Side-chain replacements in a minibinder against a Nitrospirota nucleotidyltransferase domain

A lone tyrosine, set on a helix among leucines and charged residues, was the only aromatic side chain at the binding site. The target was a polymerase beta nucleotidyltransferase domain-containing protein from Nitrospirota, and its partner was a 65-residue minibinder. All structures and binding outcomes here were predicted, and none was measured.

Target sequence: MKEQAFKELSGKLAGIFHKIEGVEFAYLFGSVARGNEFSFSDMDIAVYLRGKASLADELRLYSIIGRELKRDNIDLVILNNINNLMLLEDIVGYGRVVYDKNISLRKSFELRVLHDAIDFKYQRKVFAGR

Starting binder: PPWPSGETAERELAEALEEMGIPFPRSVEEVARLYEELKRQGILKPNRRLLRLIVIYFDYVEANA

This is the structural model for those sequences.
Amino acid sequence: MKEQAFKELSGKLAGIFHKIEGVEFAYLFGSVARGNEFSFSDMDIAVYLRGKASLADELRLYSIIGRELKRDNIDLVILNNINNLMLLEDIVGYGRVVYDKNISLRKSFELRVLHDAIDFKYQRKVFAGR
Amino acid sequence: PPWPSGETAERELAEALEEMGIPFPRSVEEVARLYEELKRQGILKPNRRLLRLIVIYFDYVEANA
């Protein structure tokens, strides 16, 4: 069942992230979060790290997740370094939280994404004469 | 295919990068920069073997640093 499989995956990911110093919160997003059953589809995971996230942190995280899940079809996004508002809006709006060590930080992050997305859409309408 | 050993990943990555004309990375920092550049170019998504080799080699270099 899709919801049972999500709960099992979410629990596995939470266990992985709990052991990793510096993971503040994480989402599943994309087709998996929307309930699409693609056996060979990428698993889209977004992670927010404490402090400045390095490329080494990303590679270590990829390695740990891939090894623990026995998968190489993972698409990992580090939220700290991303500036793609449409992607951020998708993660925050349609993603599902799988780990949350710092709820205040996550809520602040989500409010900032929402605010920036609304502001960007308004500026586009003004510049396009709408 | 399973995760190859670090020594195997090093050898196979060297072969792949040589064919691409890319200098072989020899430090944690150099591997991370290679990862970033190939990811930016969109090379890693269609080439999961190359991605896997980079990740395994990164672990190998970091373990021996």
């Amino acid at each position: 069942m899709k919801e049972q499989a999500f709960k099992e995956l979410s629990g596995k990911l939470a266990g992985i992230f709990h052991k990793i110093e510096g993971v503040e919160f994480a989402y599943l997003f994309g087709s998996v979060a929307r309930g699409n059953e693609f056996s060979f589809s990428d698993m889209d995971i977004a992670v927010y790290l404490r402090g400045k996230a390095s490329l080494a942190d990303e590679l270590r995280l990829y390695s740990i997740i891939g090894r623990e899940l026995k998968r190489d079809n993972i698409d990992l996004v580090i939220l700290n370094n991303i500036n793609n508002l449409m992607l951020l809006e998708d993660i925050v709006g349609y993603g599902r939280v799988v780990y949350d060590k710092n709820i205040s930080l996550r809520k602040s992050f989500e409010l900032r994404v929402l605010h920036d997305a609304i502001d960007f859409k308004y500026q586009r309408k003004v510049f396009a004469g709408r | 295919p399973p995760w190859p050993s670090g020594e195997t990943a090093e050898r196979e990555l060297a072969e792949a990068l040589e064919e691409m004309g890319i200098p072989f990375p020899r430090s944690v920092e150099e591997v991370a920069r290679l990862y970033e550049e190939l990811k930016r170019q969109g090379i890693l998504k269609p080439n999961r073997r190359l991605l896997r080799l980079i990740v395994i080699y990164f672990d190998y270099v970091e373990a021996n640093a």

Each mutant was made from the working design, meaning the best binder so far, and compared with it.

1. K39L replaced a lysine on binder helix 2 that formed a salt bridge with target E58. Set against the working design, the mutant was far inferior in predicted binding. No reliable pose emerged, but leucine cannot pair with a carboxylate, so the lost bridge was the likely cause.

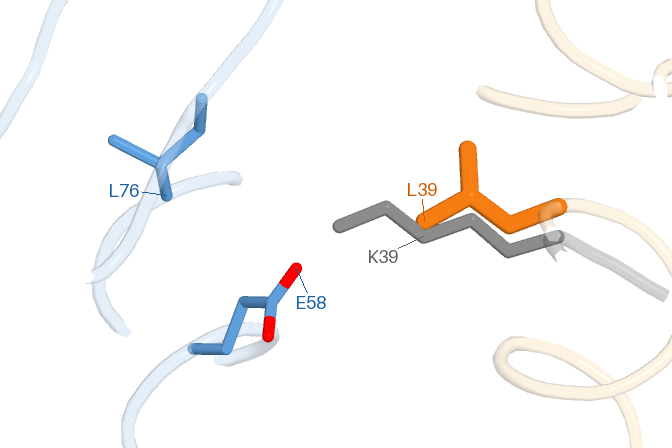
K39L, with the old side chain in gray, the new one in orange, and target E58 and L76 in blue. Dashes in these pictures mark polar contacts in a single prediction; a bond that most other predictions lack is treated as absent in the text.

2. W3R changed a binder loop tryptophan that rested against target G66. With it in place, the binder roughly matched the working design in the predictions, and W3 stayed. The arginine lay near the like charge of target R67, apparently at little cost, perhaps because a loop can adjust.

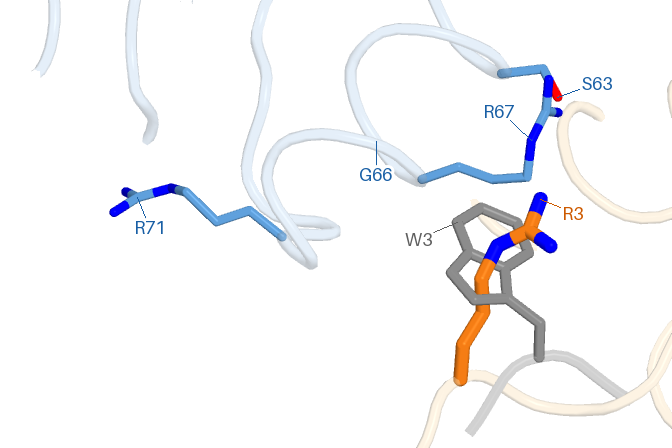
W3R beside target S63, G66, R67 and R71.

3. V55Y and E62Q altered binder helix 3, where V55 touched target Y62 and S63, and E62 paired with target R60. Computed affinity fell, and the binder could not be placed with confidence. Crowding by the tyrosine or loss of the charge pair could have been responsible.

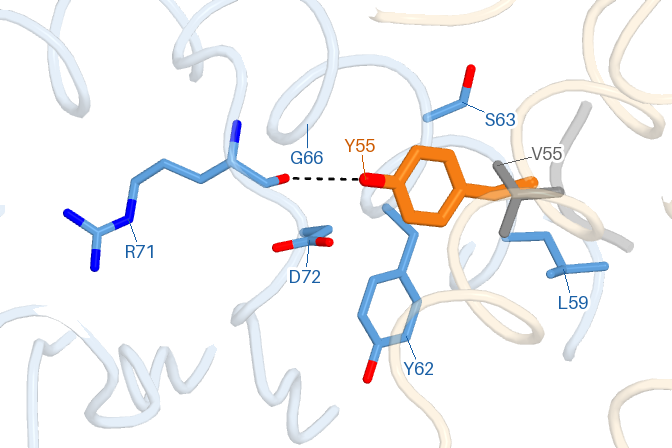
V55Y among target L59, Y62, S63 and G66.

4. L51Y and D59R came together on helix 3. L51 lay against target Y62, while D59 made a hydrogen bond to target S63 and a salt bridge to R67. The pair was expected to lower affinity sharply. The pose was uncertain, though repulsion between the new arginine and target R67 was one plausible contributor.

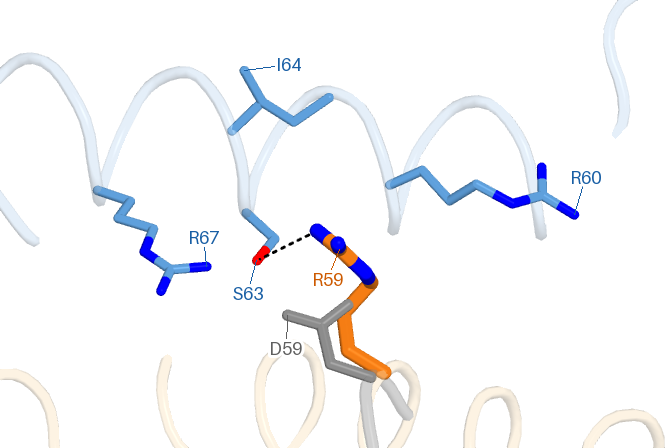
D59R with target R60, S63 and R67.

5. L51Y was next paired with F58Y. Binder L51 touched target Y62, and F58, also on helix 3, covered target A56, L59 and R60. The replacements gave a severely compromised predicted affinity and no dependable pose. Either tyrosine might have pushed a hydroxyl into a snug nonpolar contact.

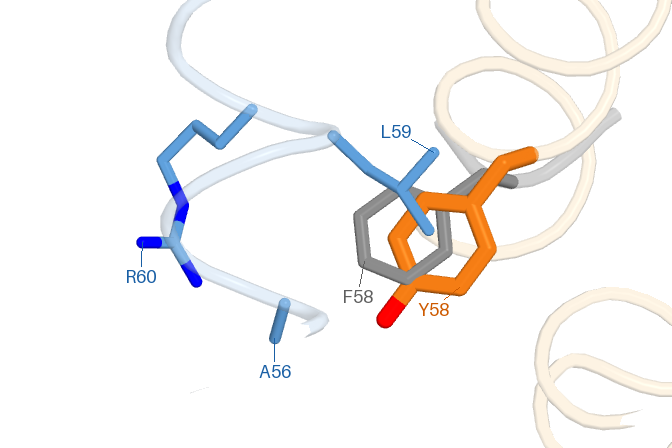
F58Y with target A56, L59 and R60.

6. K39Y put an aromatic ring in place of the lysine paired with target E58. Modelled binding was inferior to that of the working design. The new contacts could not be established, but the missing positive charge again offered an explanation.

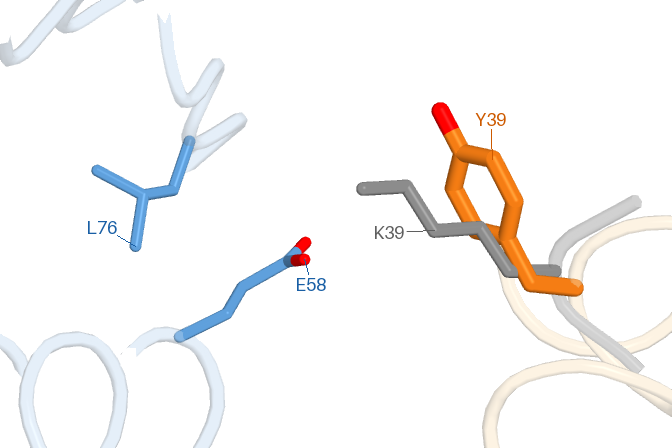
K39Y near target E58 and L76.

7. W3Q and V55W changed the loop residue over target G66 and the valine against target Y62 and S63. This binder was predicted to underperform the working design, and its placement was unclear. Since position 3 had tolerated arginine, bulk at 55 was the likelier culprit, although no mutant isolated it.

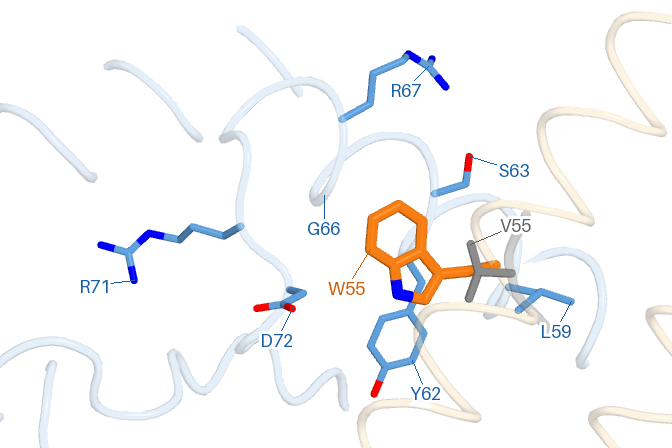
V55W among target L59, Y62, S63 and G66.

8. E62W replaced the binder glutamate that lay along target R60 and formed a salt bridge with it. Predicted affinity dropped, with no trustworthy pose. Tryptophan can stack on arginine, but here it apparently could not stand in for the charge pair.

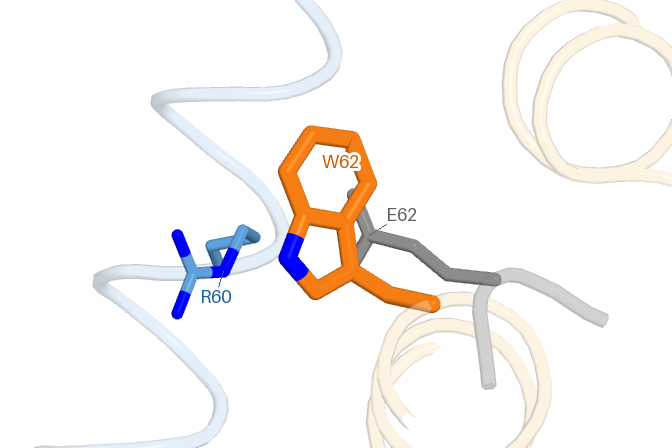
E62W beside target R60.

9. A32E and Y35R altered helix 2. A32 only grazed target L55 and L59, whereas Y35 leaned on target E58 and L59 and hydrogen-bonded to E58. The two were expected to reduce affinity greatly. No convincing complex was obtained; placing charges beside the target's leucines probably spoiled a hydrophobic contact.

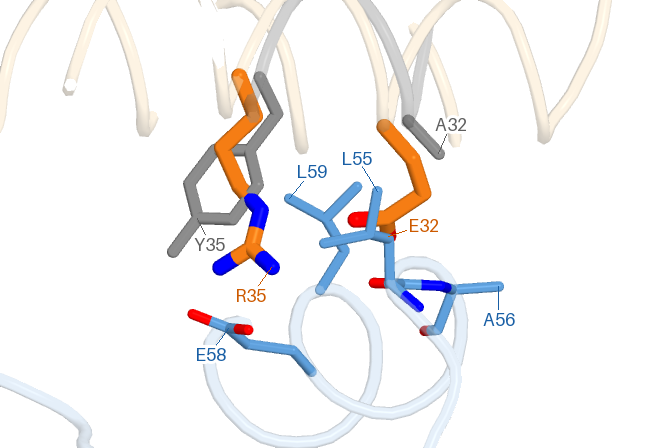
Y35R and A32E, overlaid on the working design's pose, with target L55, A56, E58 and L59.

10. L51V shortened the binder leucine that met target Y62. It gave a compromised computed affinity and left the pose unresolved. Valine may have failed to reach the ring, and its branching near the backbone also suits a helix less well.

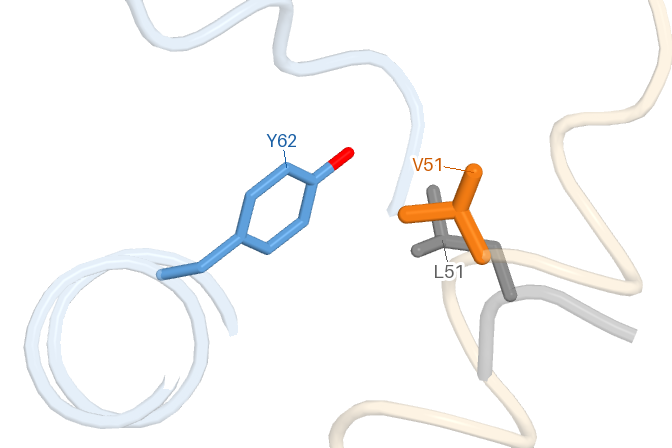
L51V next to target Y62.

11. D59W removed the aspartate that engaged target S63 and R67. Compared with the working design, the mutant showed far inferior predicted binding. Its contacts were uncertain, but a bulky neutral ring presumably could not serve both polar partners as the small carboxylate had.

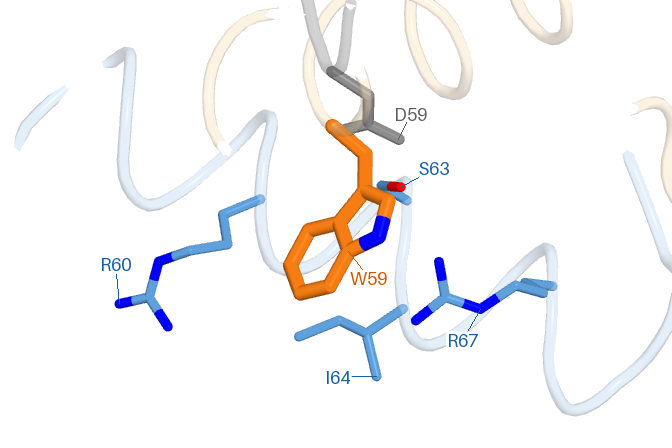
D59W with target R60, S63 and R67.

12. K39R exchanged the lysine facing target E58 for arginine. With this replacement, the binder was computed to perform about as well as the working design, which kept its lysine. Arginine preserved the salt bridge, suggesting that charge mattered more here than exact shape.

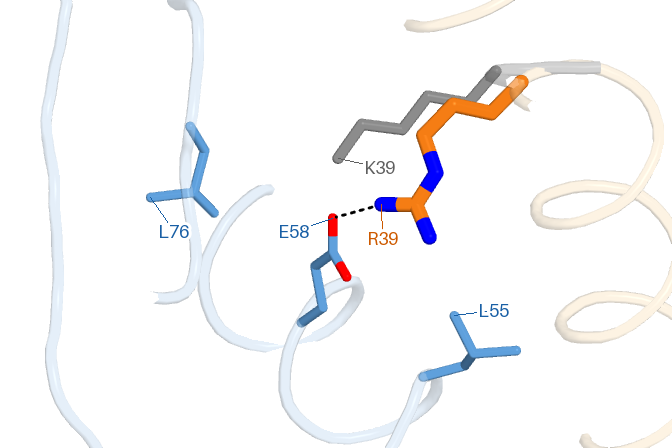
K39R with target L55, E58 and L76.

13. E36W replaced a helix 2 glutamate that lay against target L55. Predicted affinity rose, and the mutant became the working design. Tryptophan covered the same leucine, probably offering it a better nonpolar surface than the acid had. Binder K39 also gained a hydrogen bond to the backbone of target L76.

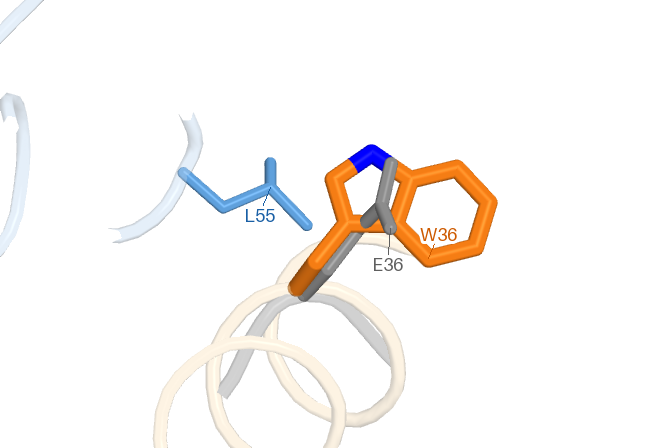
E36W beside target L55.

14. A32Y and W36Y changed the alanine, which by then touched target L55 and A56, and the tryptophan on L55. They were expected to lower affinity steeply, and no pose was secure. A ring at 32 may have been too large, or the smaller ring at 36 may have covered less of the leucine.

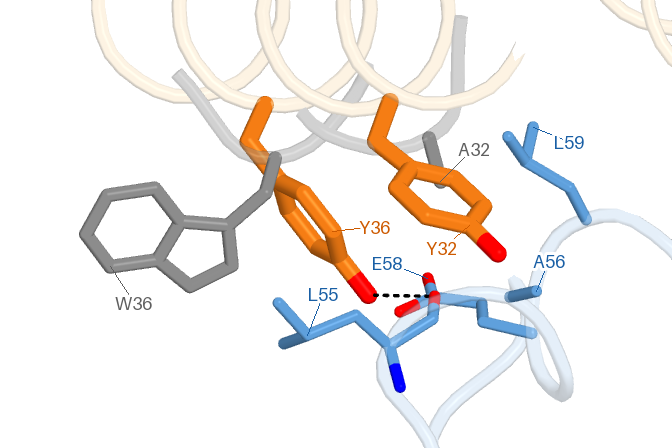
A32Y and W36Y with target L55, A56, E58 and L59.

15. A32I was combined with R48K. A32 touched target L55 and A56, while R48, on helix 3, paired with target D42, contacted N73 and hydrogen-bonded to the I74 backbone. The replacements gave a greatly improved predicted affinity, and both were carried forward. I32 sat against target L55, and K48 bridged to target D75. Binder P2 gained contact with target K70, and W3 with target Y62 and S63, while K39 lost its backbone hydrogen bond. Fuller hydrophobic packing, the new charge pair or the added loop contacts could each have helped, so neither replacement could be credited alone.

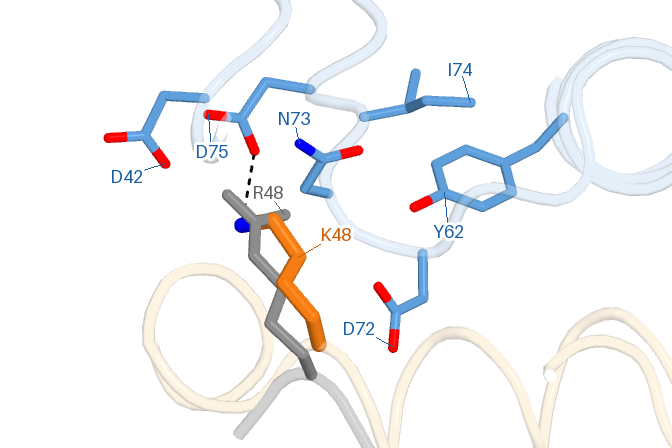
R48K among target D42, N73, I74 and D75.

16. I32L moved the branch point of the side chain touching target L55. Set against the working design, the mutant was superior in modelled binding and took its place. Leucine reached both L55 and A56 of the target, suggesting a better fit. Binder W3 gained hydrogen bonds to the backbone of target G66 and R71, and K48 added a bridge to target D42. The contacts of binder P2 with target K70 and of F58 with target R60 were lost.

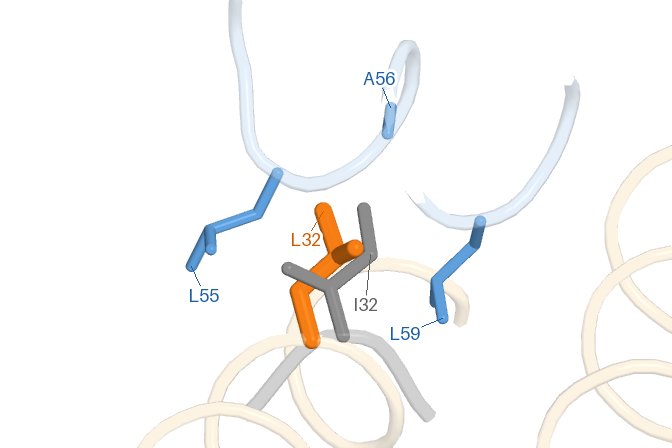
I32L with target L55, A56 and L59.

17. K39I placed a branched nonpolar residue where lysine still paired with target E58. The binder was predicted to underperform the working design by a wide margin, and lysine was retained. No credible pose was found, but the result fitted a need for positive charge here.

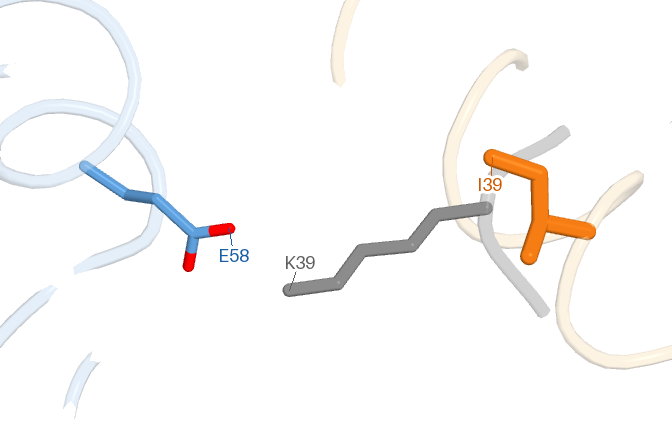
K39I, overlaid on the working design's pose, with target E58.

The best design was mutant 16, carrying A32L, E36W and R48K relative to the start. It was predicted to bind far better than the starting binder, with a confidently modelled interface.

Final sequence: PPWPSGETAERELAEALEEMGIPFPRSVEEVLRLYWELKRQGILKPNKRLLRLIVIYFDYVEANA

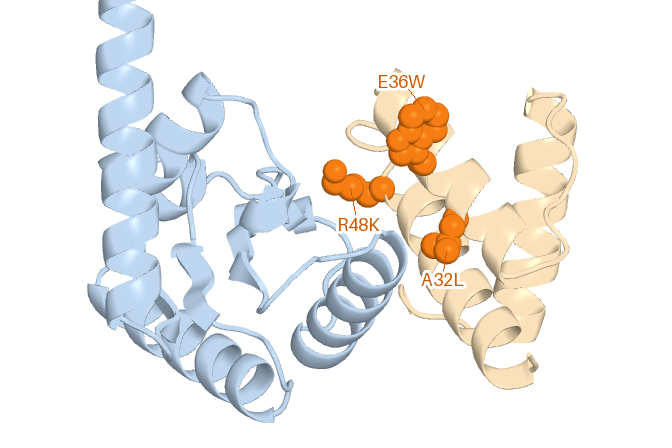
The whole final complex, with the target in pale blue, the binder in pale orange and the side chains that differ from the start as orange spheres.

The predictions favored a binder that covered the target helix with fitted hydrophobic side chains. On helix 2, L32, Y35 and W36 gathered around target L55, with leucine preferred to isoleucine at 32 and tryptophan to glutamate at 36. On helix 3, L51 and V55 met target Y62, and F58 covered target A56 and L59. Binder W3 added packing and hydrogen bonds to the target backbone, although it had been replaceable by arginine in the starting design.

Around that core, the predictions favored complementary charges: lysine or arginine at 39 for target E58, aspartate at 59 for target S63 and R67, and glutamate at 62 for target R60. Binder K45, K48 and R52 faced the acidic patch of target D42, D72 and D75. The predictions disfavored neutral residues at 39, tryptophan at 59 or 62, and shortening L51 to valine. Larger rings at 51, 55 or 58, tyrosines at 32 and 36, and charges at 32 and 35 also looked best avoided, though that evidence came only from paired replacements.